# Substitutions in a minibinder against a bacterial ABM domain-containing protein

The target was an ABM domain-containing protein from bacteria.

Target sequence: MAILMIHDVSDGRLAEYDRVIKALEAAGQGNPPGRLSHVAARKGDGYLVVDVWESQEAFDRFGQTLVPLLEQAGGRVPTPQIHPVHNVIKGA

Starting minibinder: GEESEEEAKEVAALRAKYVKEAAKLIAKYAKKGLDKEALAELRKLLKSIATVKNPSKTLLKYKFRNFELYAEAAMEALQ

All structures and binding effects described here were computed, not measured.

## 1. Tyrosine 70 to arginine

Changing tyrosine 70 to arginine in the binder's third helix gave a large predicted loss against the starting design. The tyrosine had rested against target Met1, Ile3, Gln56 and Ile82, whereas arginine reached only Gln56. Binder Glu37 and Glu41 also lost hydrogen bonds to the target backbone. A flexible, charged side chain was probably a poor cover for this mostly nonpolar patch.

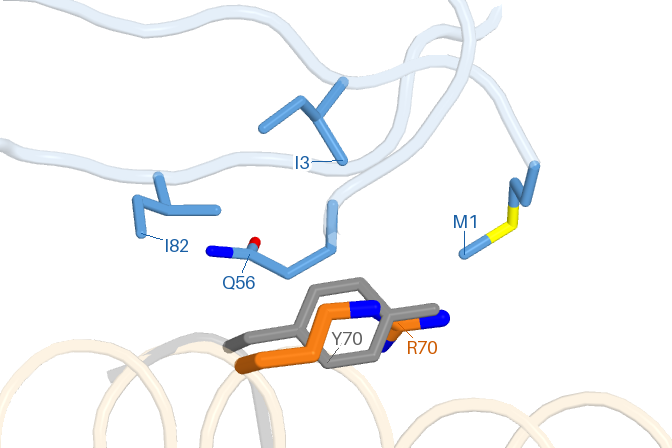
Tyrosine 70 to arginine near target Met1, Ile3, Gln56 and Ile82, with the old side chain gray, the new one orange and target residues blue. Dashes in these pictures mark polar contacts in a single prediction; a bond that most other predictions lack is treated as absent in the text.

## 2. Alanine 73 to glutamate

With alanine 73 changed to glutamate, also in helix 3, predicted binding was essentially unchanged. Glutamate preserved the alanine's contact with target Pro84 and added packing and a hydrogen bond with target His83. The new bond may only have repaid the cost of drawing a carboxylate partly out of water. The substitution was not kept.

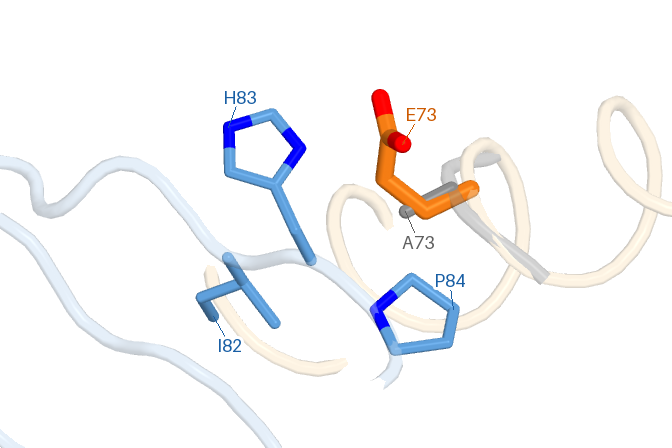
Alanine 73 to glutamate, with target Ile82, His83 and Pro84.

## 3. Tyrosine 70 to leucine

The substitution of tyrosine 70 to leucine was computed to be unfavorable. Leucine still touched target Met1 and Gln56 but fell short of Ile3 and Ile82, although binder Leu69 now met Ile82. The setback was smaller than with arginine, suggesting that nonpolar character helped here and that the ring's breadth helped further. Tyr70 stayed.

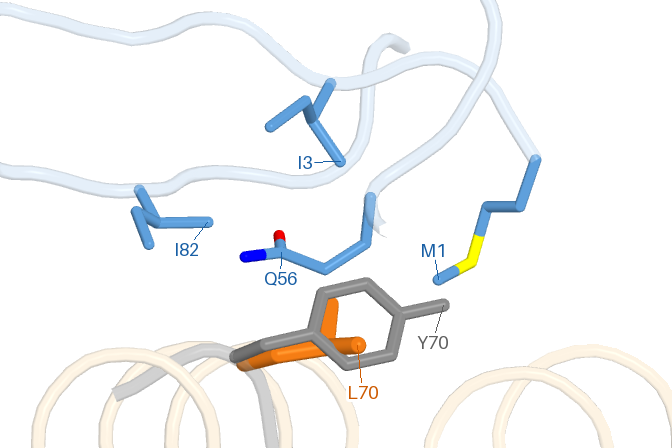
Tyrosine 70 to leucine, with target Met1, Ile3, Gln56 and Ile82.

## 4. Leucine 45 to phenylalanine

In helix 2, leucine 45 to phenylalanine was predicted to diminish binding sharply. Leucine had nestled against target Gln56 and Asp60. The variant could not be placed reliably on the target, so its contacts were unknown. One possibility was that a rigid ring did not fit the space that leucine filled.

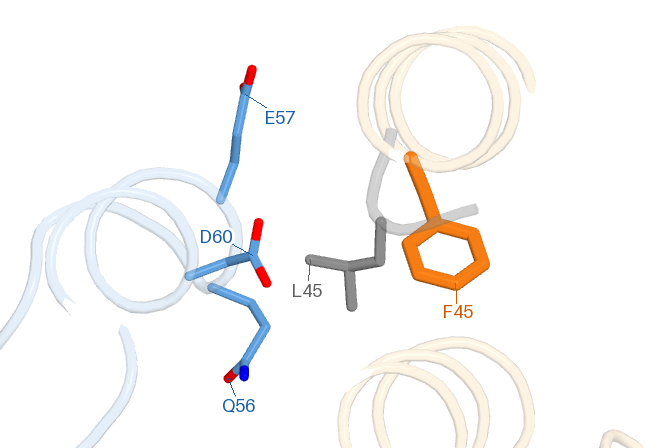
Leucine 45 to phenylalanine, overlaid on the earlier design's pose, with target Gln56, Glu57 and Asp60.

## 5. Glutamate 37 to methionine

A large predicted loss followed the change of glutamate 37 to methionine in helix 2. Glutamate had lain against target Met1 and formed a hydrogen bond to its backbone. No dependable binding arrangement emerged for the variant. Putting a nonpolar side chain in place of a charged one may have been costly, but the contacts could not establish why.

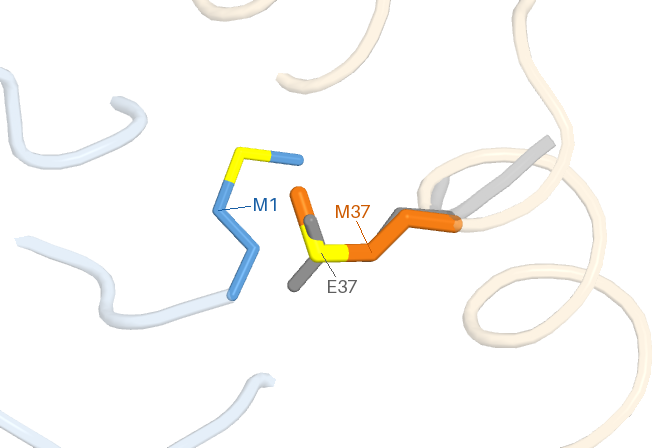
Glutamate 37 to methionine, overlaid on the earlier design's pose, with target Met1.

## 6. Leucine 45 to methionine

For leucine 45 to methionine, predicted binding was greatly reduced. Methionine held on to target Gln56 but not Asp60, and farther away binder Ala73 parted from target Pro84. Together with the phenylalanine result, this suggested that hydrophobicity was not enough, and that leucine's compact, branched shape helped seat helix 2.

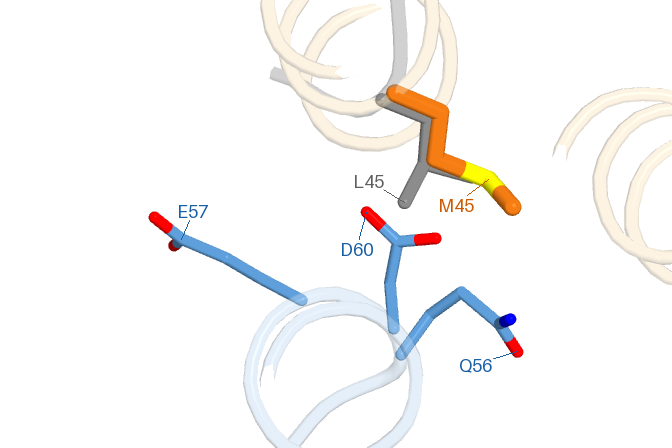
Leucine 45 to methionine, with target Gln56, Glu57 and Asp60.

## 7. Glutamate 41 to lysine

Switching glutamate 41 to lysine in helix 2 was computed to be unfavorable. Glutamate had formed hydrogen bonds to the backbone of target Gln56 and Glu57, despite sitting near Glu57's negative charge. Lysine made a salt bridge with Glu57 instead. However, binder Glu37 lost its hold on target Met1, and binder Tyr70 left target Ile82, while other contacts formed along helix 3. This rearrangement may have outweighed the better charge pairing. The starting sequence remained the best design so far.

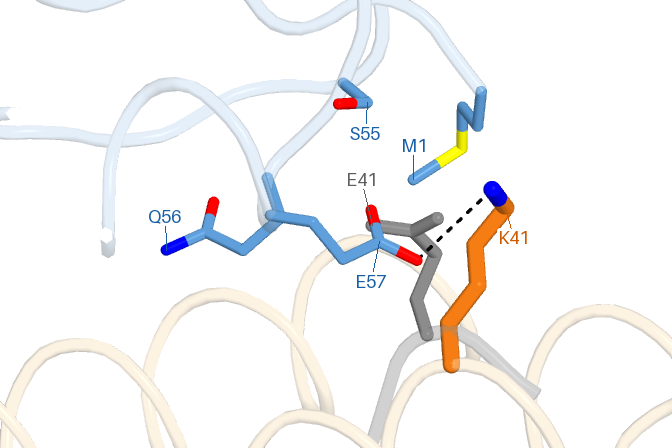
Glutamate 41 to lysine, with target Met1, Ser55, Gln56 and Glu57.

## 8. Alanine 74 to tyrosine

Near the end of helix 3, alanine 74 to tyrosine produced a predicted gain. Alanine had only grazed target Pro84. Tyrosine lay against target Met1 and Pro84 and formed a hydrogen bond to the backbone of Ala2. Binder Leu69 took over the contact with target Ile82 from Tyr70, and binder Glu41 settled against target Gln56. A larger side chain probably made better use of this nonpolar edge, though the hydrogen bond's contribution was unclear. This became the best design so far, and Tyr74 was carried forward.

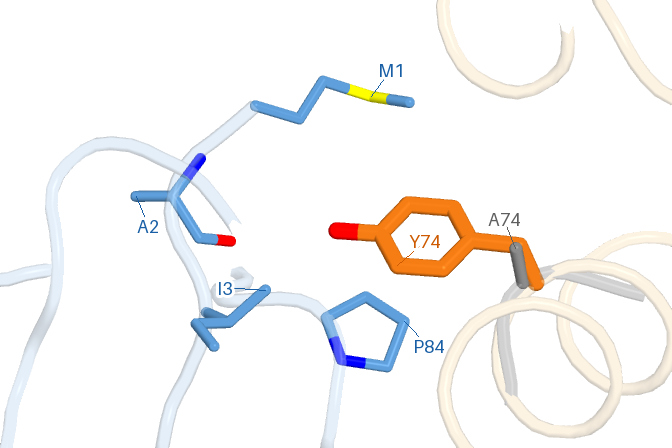
Alanine 74 to tyrosine, with target Met1, Ala2, Ile3 and Pro84.

## 9. Arginine 65 to tyrosine

Changing arginine 65 to tyrosine in helix 3 was computed to be strongly unfavorable relative to the Tyr74 design. Arginine had merely brushed target Thr79, yet the variant had no trustworthy placement on the target. So faint a contact did not explain the size of the effect.

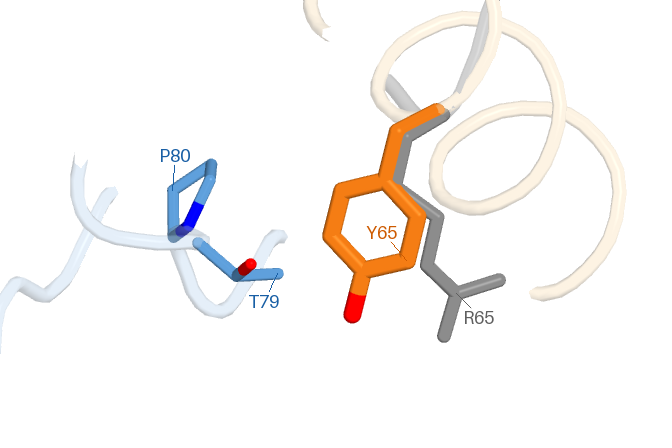
Arginine 65 to tyrosine, overlaid on the earlier design's pose, with target Thr79 and Pro80.

## 10. Lysine 44 to tyrosine

Predicted binding fell steeply with lysine 44 to tyrosine in helix 2. Lysine had run alongside target Glu57 and formed a salt bridge with it. Tyrosine touched target Glu57 and Asp60 but could neutralize neither. Binder Glu41 also lost its hydrogen bond to the Glu57 backbone, and binder Val52 drew away from target Gln64. This acidic stretch of the target appeared to favor a positive charge at binder position 44 over added aromatic surface.

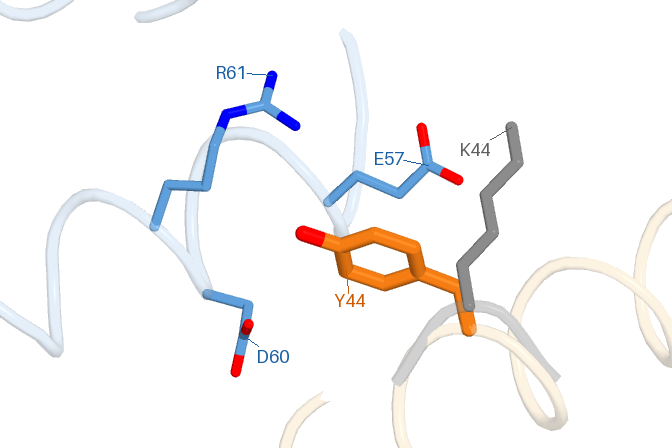
Lysine 44 to tyrosine, with target Glu57, Asp60 and Arg61.

## 11. Leucine 59 to isoleucine

The substitution of leucine 59 to isoleucine, early in helix 3, brought a large predicted loss. Leucine had fitted against target Gln64 and Val67, and the variant's position on the target was uncertain. Isoleucine is the same size but branches closer to the backbone, which may have disturbed either the helix or its fit.

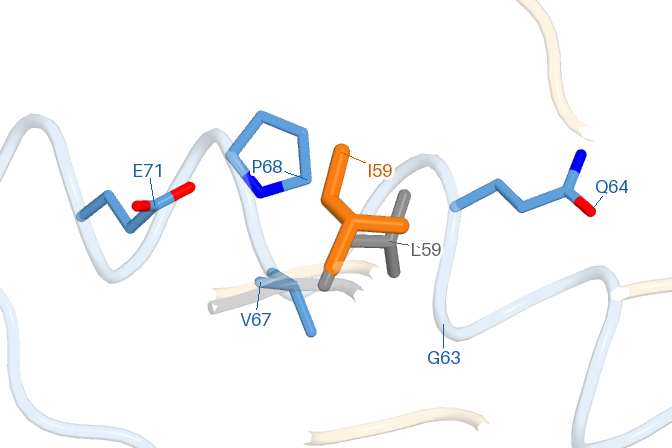
Leucine 59 to isoleucine, overlaid on the earlier design's pose, with target Gly63, Gln64, Val67, Pro68 and Glu71.

## 12. Glutamate 41 to valine

Glutamate 41 to valine left predicted binding about where it was. Valine touched target Gln56 and Glu57, giving up the hydrogen bonds to their backbone but also removing the like charge beside Glu57. These effects may have cancelled. The result suggested that losing those bonds was not, by itself, the reason for lysine's predicted loss at this position. Glu41 was retained.

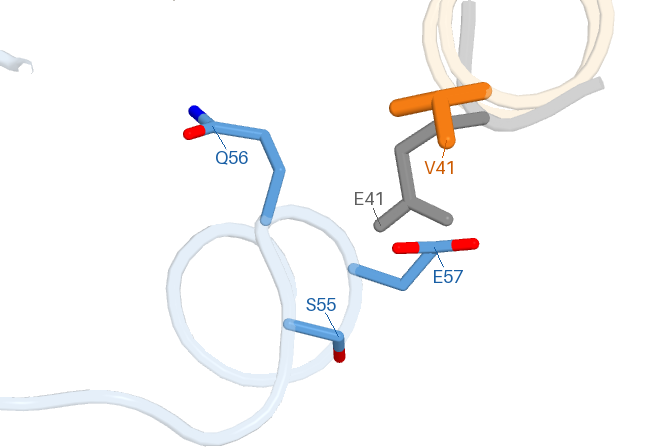
Glutamate 41 to valine, with target Ser55, Gln56 and Glu57.

## 13. Glutamate 37 to lysine

Reversing a charge with glutamate 37 to lysine was computed to be roughly neutral. Lysine stayed against target Met1 without the backbone hydrogen bond, and binder Glu41 eased away from target Gln56. Neither that bond nor a negative charge seemed essential at position 37. The Tyr74 design remained the best design so far.

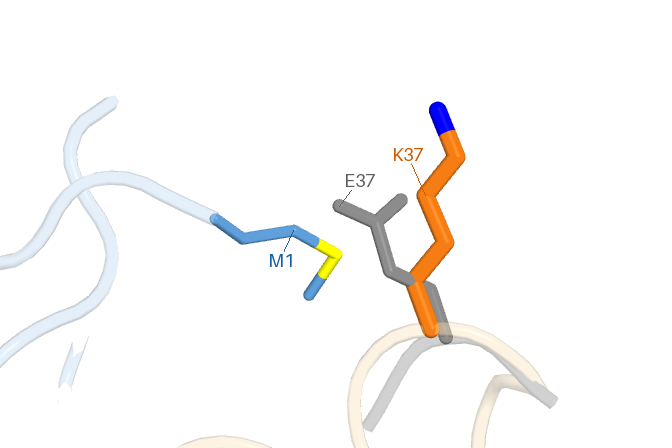
Glutamate 37 to lysine, with target Met1.

## 14. Asparagine 66 to phenylalanine

In the middle of helix 3, asparagine 66 to phenylalanine was predicted to diminish binding severely. Asparagine had sat against target Pro80, and the variant yielded no reliable model of the complex. Aromatic rings often stack well on proline, but there may have been too little room for one here.

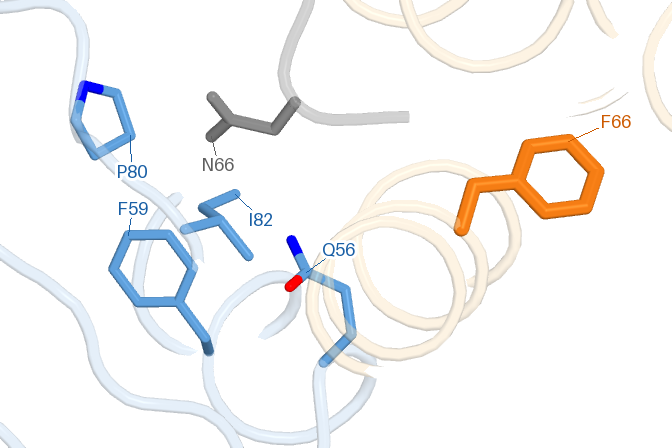
Asparagine 66 to phenylalanine, overlaid on the earlier design's pose, with target Gln56, Phe59, Pro80 and Ile82.

## 15. Glutamate 37 to aspartate

Shortening glutamate 37 to aspartate gave no clear predicted gain or loss, and was not adopted. Like lysine, aspartate touched target Met1 without bonding to its backbone. Charged residues of either sign were thus tolerated, perhaps because they stayed comfortably hydrated. Methionine had been tried before Tyr74 was introduced, however, so that comparison was imperfect.

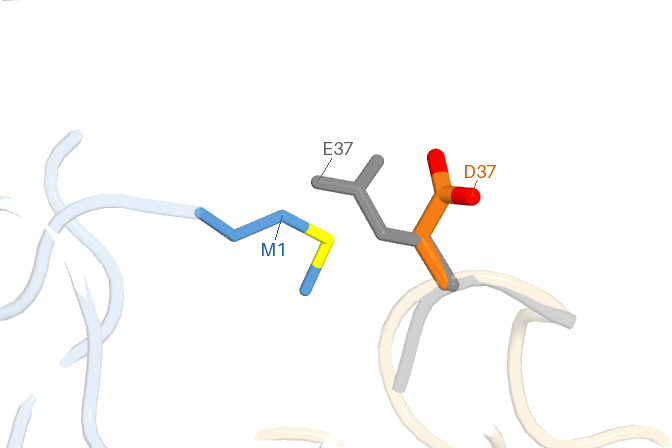
Glutamate 37 to aspartate, with target Met1.

## 16. Tyrosine 62 to tryptophan

Enlarging tyrosine 62 to tryptophan in helix 3 was predicted to boost binding. Tyrosine had contacted target Val67 and Val77. Tryptophan kept both and extended to target Phe59, Asp60 and Gly63. Glycine's lack of a side chain leaves a hollow on a helix surface, and the broader indole ring probably filled this space while burying more nonpolar area. The design carrying both Trp62 and Tyr74 became the best design so far.

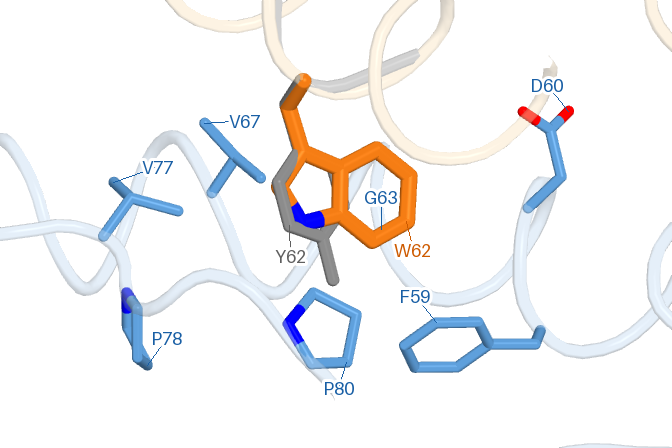
Tyrosine 62 to tryptophan, with target Phe59, Asp60, Gly63, Val67, Val77, Pro78 and Pro80.

## 17. Tyrosine 74 to valine

With tyrosine 74 changed to valine, predicted binding was little different from that of the Trp62 and Tyr74 design. Valine only skimmed target Met1 and Pro84 and made no hydrogen bond to Ala2. Meanwhile, binder Tyr70 regained contact with target Met1 and Ile82, which may have compensated. With Trp62 present, at least, neither the ring nor the hydroxyl at position 74 appeared necessary. Tyr74 nevertheless stayed, since valine offered no predicted advantage.

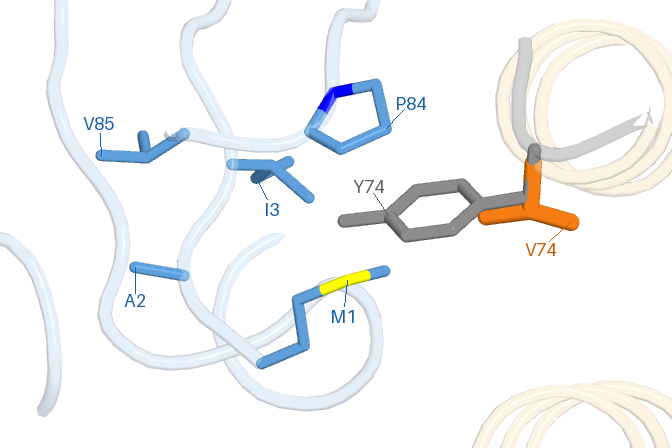
Tyrosine 74 to valine, with target Met1, Ala2, Ile3, Pro84 and Val85.

## 18. Threonine 58 to leucine

At the start of helix 3, threonine 58 to leucine was computed to be highly unfavorable. Threonine had touched target Val67 and Glu71 and formed a hydrogen bond with Glu71. Leucine made only glancing contact with target Glu71 and Val77. The site seemed to need a small side chain that could sit close to the target and offer a hydroxyl to the carboxylate.

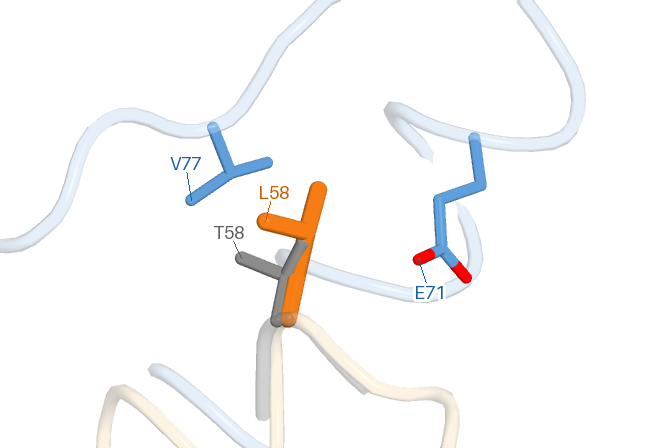
Threonine 58 to leucine, with the old binder overlaid on the new pose, beside target Glu71 and Val77.

## 19. Leucine 78 to glutamate

Leucine 78 to glutamate, at the far end of helix 3, left predicted binding effectively unchanged. Neither side chain made lasting contact with the target, which probably explained why so different a residue was tolerated. The substitution was not kept.

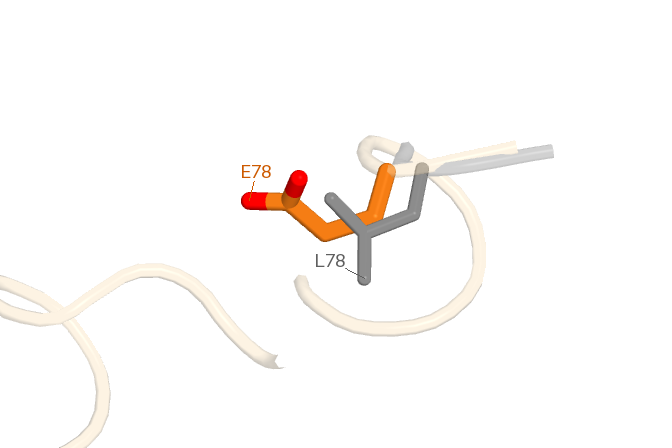
Leucine 78 to glutamate, with no target residue near enough to be shown.

## What the predictions favored for this target

The best design overall carried two substitutions, alanine 74 to tyrosine and tyrosine 62 to tryptophan. Its predicted binding was improved over the start, and its interface was modelled with confidence.

Final minibinder: GEESEEEAKEVAALRAKYVKEAAKLIAKYAKKGLDKEALAELRKLLKSIATVKNPSKTLLKWKFRNFELYAEAYMEALQ

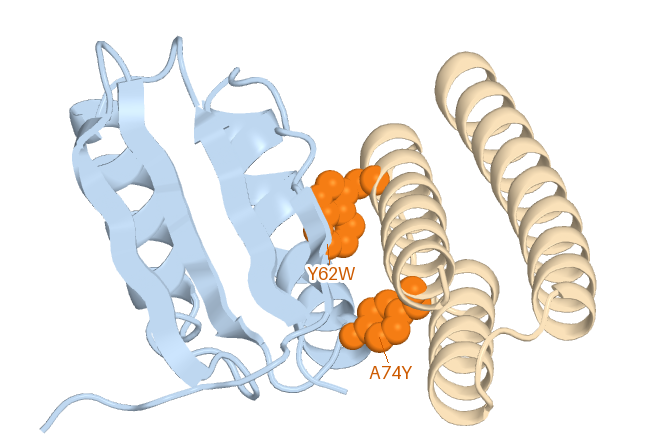
The final complex, with the target pale blue, the binder pale orange and the side chains that differ from the start shown as orange spheres.

Across the target's nonpolar surface, the predictions favored aromatic residues at particular sites on binder helix 3. Trp62 covered the area around target Phe59, Gly63, Val67 and Val77, while Tyr70 lay against target Ile3 and Gln56. At binder position 74, near target Met1 and Pro84, tyrosine was preferred to alanine, though valine later did about as well.

Along the target's acidic helical face, the predictions favored complementary polar groups: binder Lys44 for target Glu57, and binder Thr58 for target Glu71. Binder Ser48 and Lys63 also paired with target Asp60, and binder Ser56 with target Glu71, but these were never varied. Between the polar pairs, binder Leu45 and Leu59 appeared to need leucine's specific shape. Binder positions 37, 41, 73 and 78 allowed some variation.

The predictions argued against aromatic rings at binder positions 44, 45, 65 and 66, against trading the hydroxyl of Thr58 for nonpolar bulk, and against giving up the ring of Tyr70. They also disfavored methionine at 37 and lysine at 41, despite the latter's new salt bridge. Overall, they favored filling open nonpolar space while preserving the close-fitting leucines and the partners of the target's acidic residues.